# Designing a nanobody against the tail terminator

Target, the tail terminator: MSARHFIYGSMVEDSELLELVGELNPRIFAKKTMTSSKEIHPFIVYKLGNETLEVANEEWEASRQFFQIWVHDYHDSDTGDYETIDKVIERLRKIFYLKNSKEEGVWITNWVETSQDLNDDTLNTLFKYVRFQLIRRAQ

Starting nanobody: DVQLQESGGGLVQAGGSLRLSCAASGSTFPIHKMGWWRQAPGKEREFVARIDRYGNTLLADSVKGRFTISIDSAENTLALQMNRLKPEDTAVYYCFADIDAQYWGQGTQVTVSS

Co-folded model of the target and the binder:
Amino acid sequence: MSARHFIYGSMVEDSELLELVGELNPRIFAKKTMTSSKEIHPFIVYKLGNETLEVANEEWEASRQFFQIWVHDYHDSDTGDYETIDKVIERLRKIFYLKNSKEEGVWITNWVETSQDLNDDTLNTLFKYVRFQLIRRAQ
Amino acid sequence: DVQLQESGGGLVQAGGSLRLSCAASGSTFPIHKMGWWRQAPGKEREFVARIDRYGNTLLADSVKGRFTISIDSAENTLALQMNRLKPEDTAVYYCFADIDAQYWGQGTQVTVSS
């Protein structure tokens, strides 16, 4: 199965995350999203990094791949309040806490880092990112 | 490539019924969720209904009791049964699917005349 299917599915199937990012219209994007509206919910953009060989033997191969998730917030950009973003990141860390999936061939996910408070002057948002890795069977 | 194809739209008198269908092609991955949004002229898209792969459904308040979302097991397609249609239901209805990203159909017109 695809790492993208696993990552996206893990997020859209999580009811607590959906409450934070718009349960009816969850704003979770694999690529750069449409620009600003004055939305009250944060939005998520995620991207996969290079897939690299982790281990191989005569029977199977496993790969490692980083993925990074940005959480943007228009609503609080004037106040500098990261509380909503931090709730989303806390939930993402729970979703991907040592997560595995036999269906998707994912052996484990690990948290790697969470960014400091950041802002995007082009989008006029507050944001933070969180970075994970996943290890999965390549074949 | 994932493609979504809507069908079943058309013109109907108020109080009537229509059944929309949506077929997904080009995906080898399980579909996490499917559903419908609609867009009336001059308005933003609004949520109508969704169903997940476990059969759990969610409908917008404006259509509860009138619309039913389901998987048509005989056709293995998403369906939206729309009953007691009102002029306010006039819109382009878009199918969406959550797979490894969110995909959208081109839409089907539903027109409800008074």

The site on the target spans helical residues Arg4, His5, Tyr8, Gly9, Val12, Glu13, Leu18 and Glu103, strand residue Tyr46, and loop residues Ser2 and Glu23 to Pro26. Numbering is sequential along each chain, without an antibody scheme.

All structures and binding outcomes here are in silico predictions, based on how a model scores the interface. Each step mutates the reference, the best nanobody so far, and is compared with it.

## Step 1

Q: What do Arg50→Leu in CDR2 and Asp98→Glu in CDR3 do?

A: They are expected to hurt badly, and no reliable pose emerges. Arg50 forms a salt bridge and a backbone hydrogen bond with target Glu23, which leucine cannot supply. Asp98 hydrogen-bonds to target Tyr8, and the longer glutamate may fit poorly there.

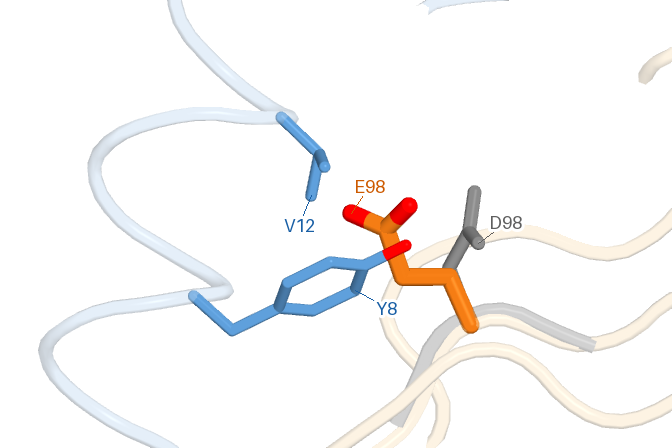
Asp98→Glu overlaid on the reference pose near target Tyr8 and Val12, with the old side chain gray, the new orange and target residues blue. Only one of the repeated predictions is pictured each time, with dashes for its possible hydrogen bonds; the text goes by what most predictions agree on, which may be fewer bonds.

## Step 2

Q: How do Ile99→Pro and Asp100→Tyr in CDR3 fare?

A: The pair is predicted to be very damaging, leaving the binding mode uncertain. Ile99 only grazes the target, but Asp100 rests against target Arg4 and His5 and makes a backbone hydrogen bond to Tyr46. Proline may distort the loop, while tyrosine removes a negative charge beside an arginine.

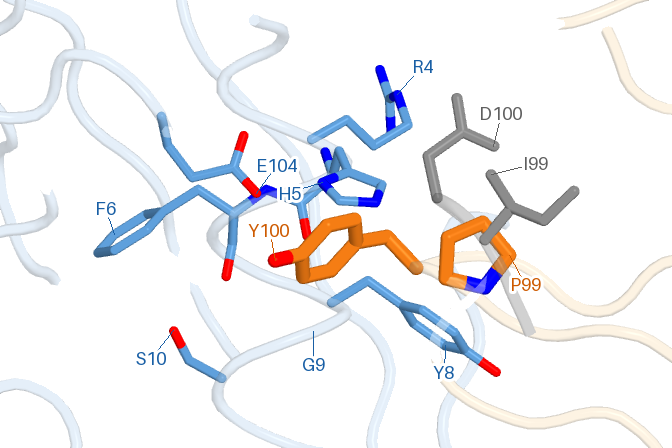
Ile99→Pro and Asp100→Tyr overlaid on the reference pose near target Arg4, His5 and Tyr8.

## Step 3

Q: What follows from Pro30→Val and His32→Phe in CDR1?

A: This variant is superior by the score and becomes the reference. Val30 keeps the backbone hydrogen bond to target His5 but loses proline's packing. Phe32 gives up hydrogen bonds to target His5 and Glu13 while still covering both, along with Gly9 and Val12. A nonpolar ring may suit this patch, though either mutation could be responsible.

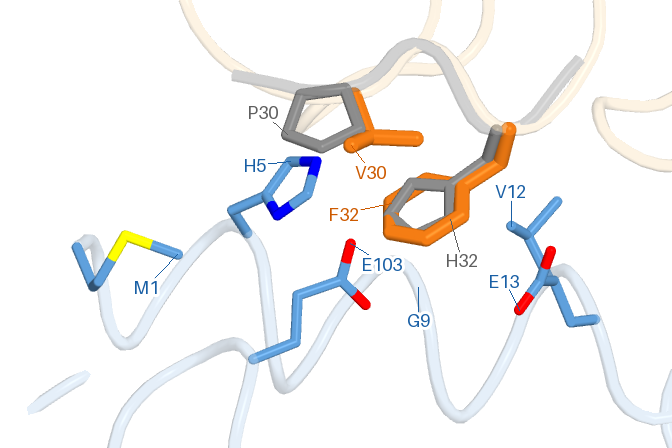
Pro30→Val and His32→Phe beside target His5, Gly9, Val12 and Glu13.

## Step 4

Q: What about Leu58→Arg in CDR2 with Ile99→Gly?

A: A much weaker binder is expected, with no dependable pose. Leu58 merely brushes target Leu24, as Ile99 does His5 and Tyr8, so lost contacts explain little. Glycine might loosen CDR3.

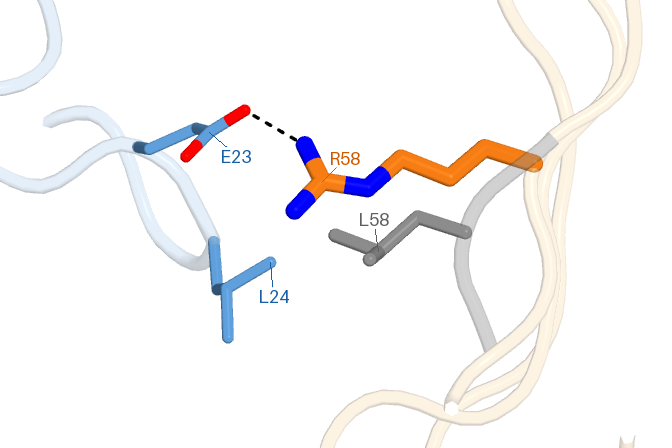
Leu58→Arg near target Glu23 and Leu24.

## Step 5

Q: How do Asp100→Arg and Ala101→Met in CDR3 compare?

A: They are far inferior by the score, and the model cannot place the nanobody confidently. Arginine puts a positive charge near target Arg4, which may repel it. Methionine adds bulk where Ala101 scarcely reaches target Tyr8.

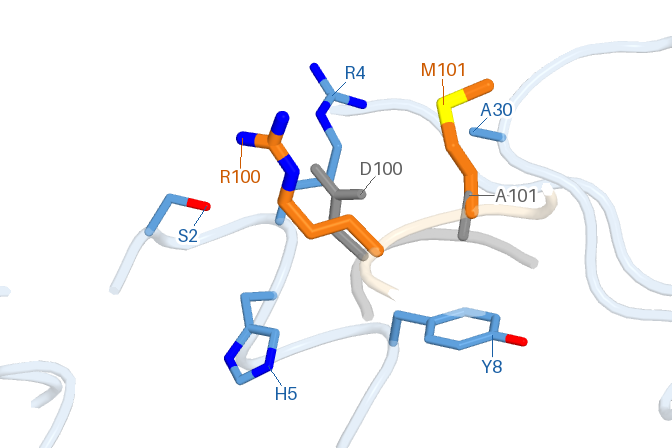
Asp100→Arg and Ala101→Met near target Arg4, His5 and Tyr8.

## Step 6

Q: What happens with Arg50→Met and, in CDR3, Gln102→Thr?

A: Predicted binding suffers greatly, and the pose is unresolved. Like leucine, methionine cannot pair with target Glu23, a plausible shared cause. The shorter threonine might also disturb the backbone hydrogen bond between Gln102 and target Tyr8.

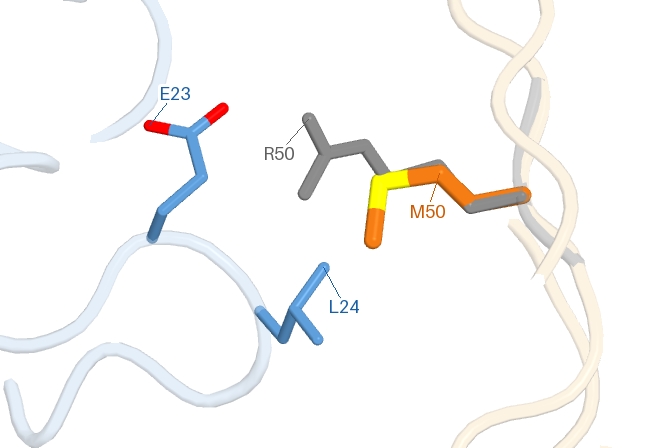
Arg50→Met overlaid on the reference pose near target Glu23 and Leu24.

## Step 7

Q: What if Leu58→Arg is paired with Gln102→Tyr?

A: This is expected to hurt. Arg58 forms a salt bridge with target Glu23 and lies against Leu24. Tyr102 trades the bond to target Tyr8 for one to the Leu24 backbone, and contacts Asn25 and Pro26. These favorable-looking contacts do not explain the decline.

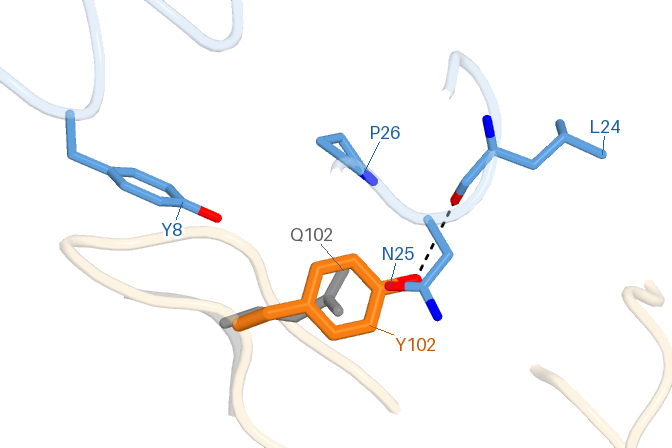
Gln102→Tyr among target Tyr8, Leu24, Asn25 and Pro26.

## Step 8

Q: What is the effect of Tyr54→Glu and Leu58→Gly in CDR2?

A: The model predicts severe damage and settles on no clear pose. Tyr54 and Leu58 make only glancing contact with target Glu13 and Leu24, respectively. The new glutamate may repel Glu13, or glycine may destabilize the nanobody locally.

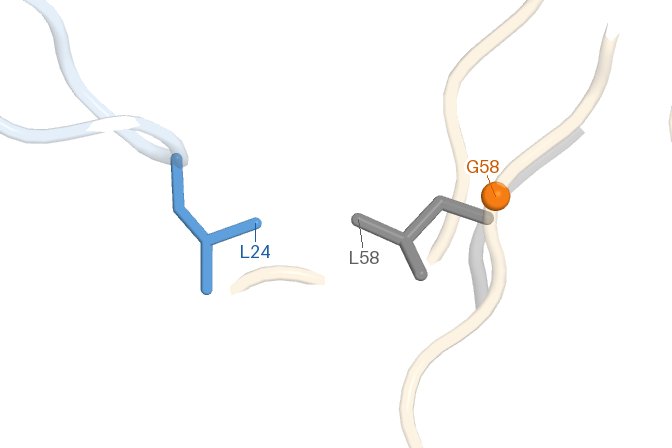
Leu58→Gly beside target Leu24.

## Step 9

Q: How does Ala101→Ile do alone?

A: It is predicted to be tolerated, scoring about the same, and is not carried forward. Alanine skims target Tyr8, and isoleucine adds only faint contact with target Ala30 and Tyr46. The position seems to have spare room but little to grip.

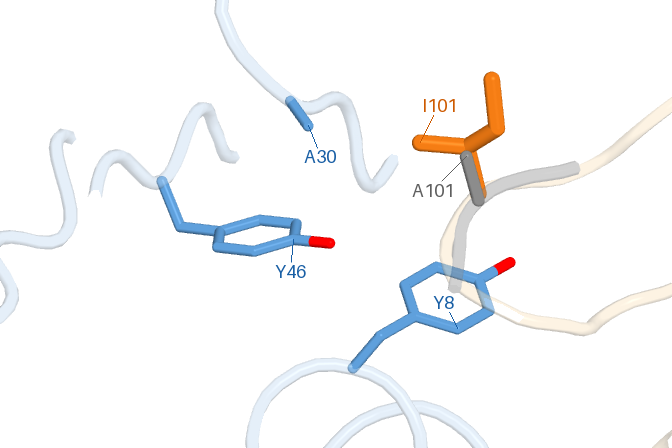
Ala101→Ile near target Tyr8, Ala30 and Tyr46.

## Step 10

Q: What does Asp98→Tyr do?

A: It is expected to help, and the variant becomes the reference. Tyr98 loses the hydrogen bond to target Tyr8 but still packs against Tyr8 and Val12, now reaching Pro26 and hydrogen-bonding to the Leu24 backbone. Nanobody Gln102 switches its hydrogen bond from target Tyr8 to Asn25. This largely nonpolar patch probably prefers a ring to a charge.

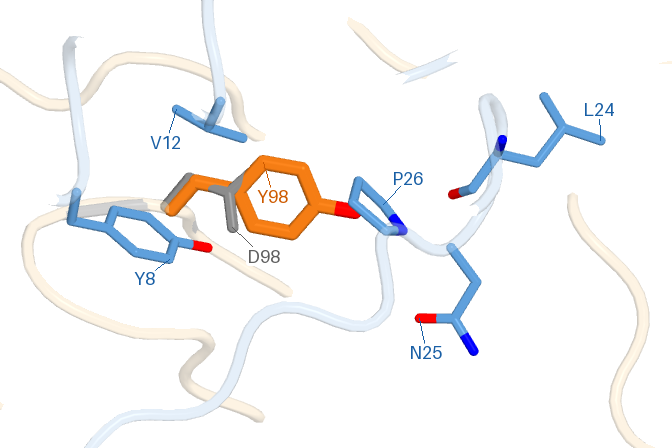
Asp98→Tyr among target Tyr8, Val12, Leu24 and Pro26.

## Step 11

Q: How do Phe29→Leu in CDR1 and Tyr98→Leu fare?

A: Together they are predicted to be advantageous, giving a new reference. Leu29 stays against target Ser2 and His5 but lets go of Met1. Leu98 retains the packing with target Tyr8, Val12 and Pro26, without the bond to Leu24. Fewer contacts do not explain a gain, and neither mutation can be credited alone, but that bond appears dispensable.

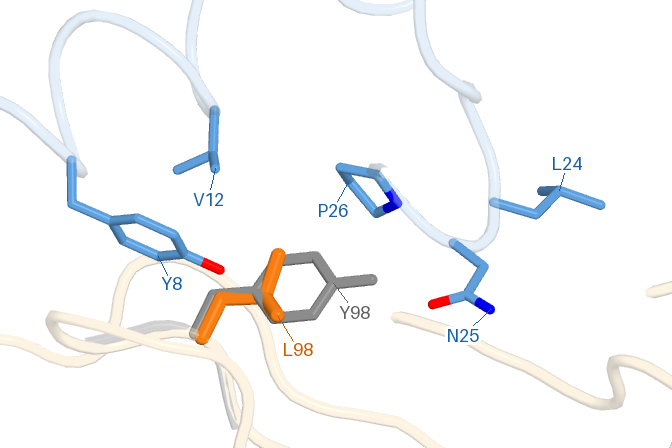
Tyr98→Leu among target Tyr8, Val12, Leu24 and Pro26.

## Step 12

Q: What comes of swapping neighbors, with Leu98→Ile and Ile99→Leu?

A: The swap is inferior by the score. Ile98 holds target Val12 but loses Tyr8 and Pro26, while Leu99 remains as peripheral as Ile99. Nanobody Trp37 also loses contact with target Asn25, and Arg50 and Asp100 lose their backbone hydrogen bonds to target Glu23 and Tyr46, suggesting a shifted fit.

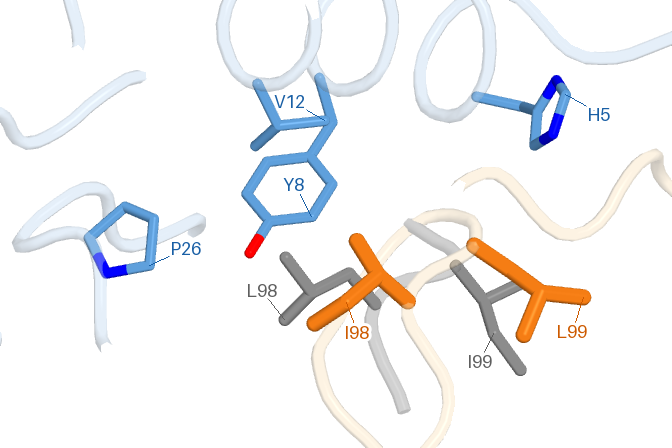
Leu98→Ile and Ile99→Leu near target His5, Tyr8, Val12 and Pro26.

## Step 13

Q: And Leu98→Ile by itself?

A: It is expected to be a weaker binder. Ile98 touches target Tyr8 and Val12 but misses Pro26. Nanobody Arg50 loses its bond to the target Glu23 backbone, Asp100 its packing with target Arg4, and Gln102 its bond to target Asn25. Isoleucine is as nonpolar as leucine but branches closer to the backbone, so shape probably matters.

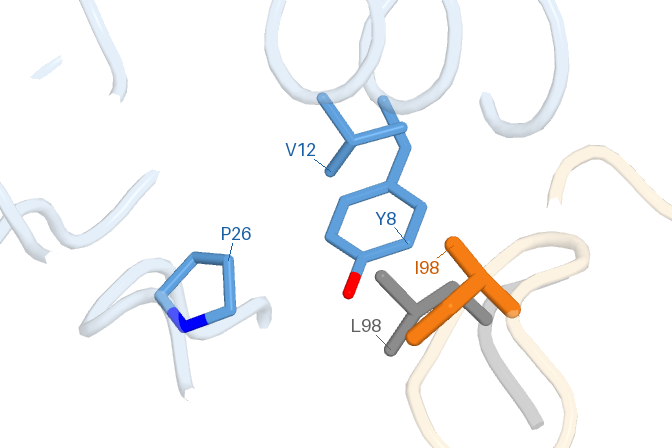
Leu98→Ile beside target Tyr8, Val12 and Pro26.

## Step 14

Q: What do Asp100→Met and Ala101→Trp do?

A: They are expected to hurt substantially, with no trustworthy pose. Methionine removes the negative charge beside target Arg4 and His5. Tryptophan may also overfill a position that accepts isoleucine.

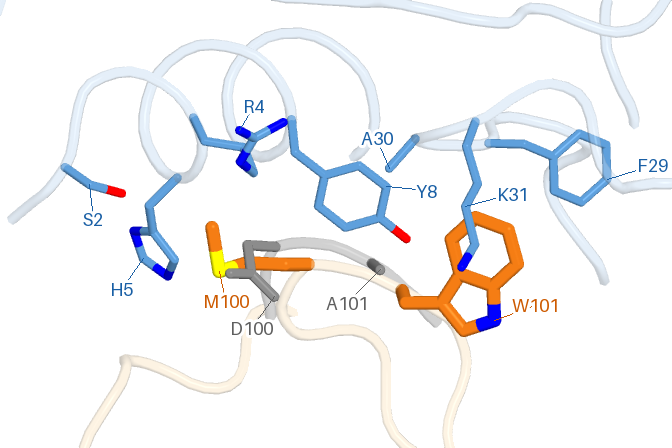
Asp100→Met and Ala101→Trp near target Arg4, His5 and Tyr8.

## Step 15

Q: What results from Leu29→Gly and Asp100→Gly?

A: The score marks this variant as far inferior. Gly29 loses target Ser2 and hardly reaches His5. Gly100 keeps the backbone hydrogen bond to target Tyr46 but no longer packs against Arg4 and His5. Nanobody Phe32 gains contact with target Tyr8, while Val30 loses its bond to target His5. Stripping both side chains probably weakens the hold on this helix.

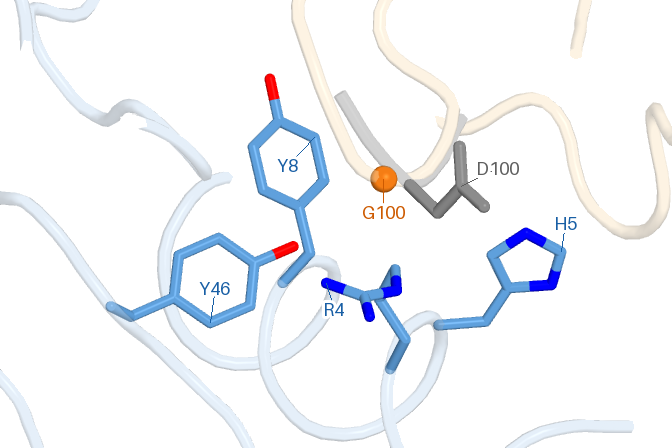
Asp100→Gly near target Arg4, His5, Tyr8 and Tyr46.

## The final design

The best design comes from step 11 and carries Phe29→Leu, Pro30→Val, His32→Phe and Asp98→Leu. It is expected to be a much stronger binder than the start, and its interface is modelled with confidence.

Final sequence: DVQLQESGGGLVQAGGSLRLSCAASGSTLVIFKMGWWRQAPGKEREFVARIDRYGNTLLADSVKGRFTISIDSAENTLALQMNRLKPEDTAVYYCFALIDAQYWGQGTQVTVSS

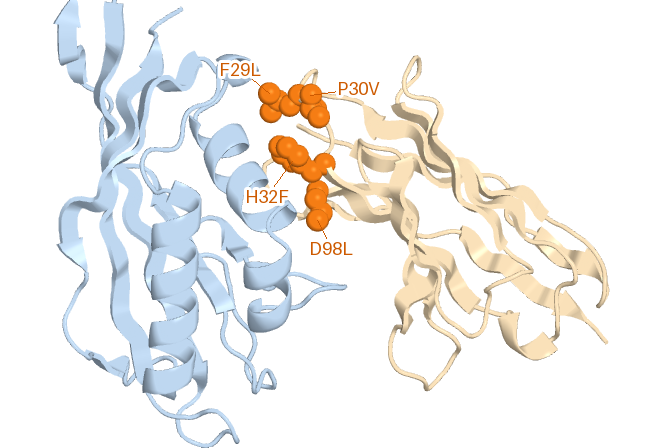
The final complex, with the target pale blue, the nanobody pale orange and side chains that differ from the start as orange spheres.

## What this target wants

The predictions favor a nonpolar center. Nanobody position 98 suits leucine or tyrosine, both spanning target Tyr8, Val12 and Pro26, and isoleucine fares worse than leucine. In CDR1, the favored combination has Phe32 over target Gly9 and Val12, with Leu29 and Val30 beside target His5.

They also favor keeping the charged residues around this center: Arg50 opposite target Glu23, and Asp100 beside target Arg4. Every replacement of either comes with a large predicted loss, though always alongside a second mutation.

Other contacts go untested: Arg53 pairs with target Glu13 and Glu103, Lys33 bonds to the target Val12 backbone, and framework Trp37 and Phe47 cover target Leu24.

The predictions argue against the combinations that put glycine or proline in CDR3 or replace Leu58 or Gln102. Extra contacts alone do not ensure better predicted binding.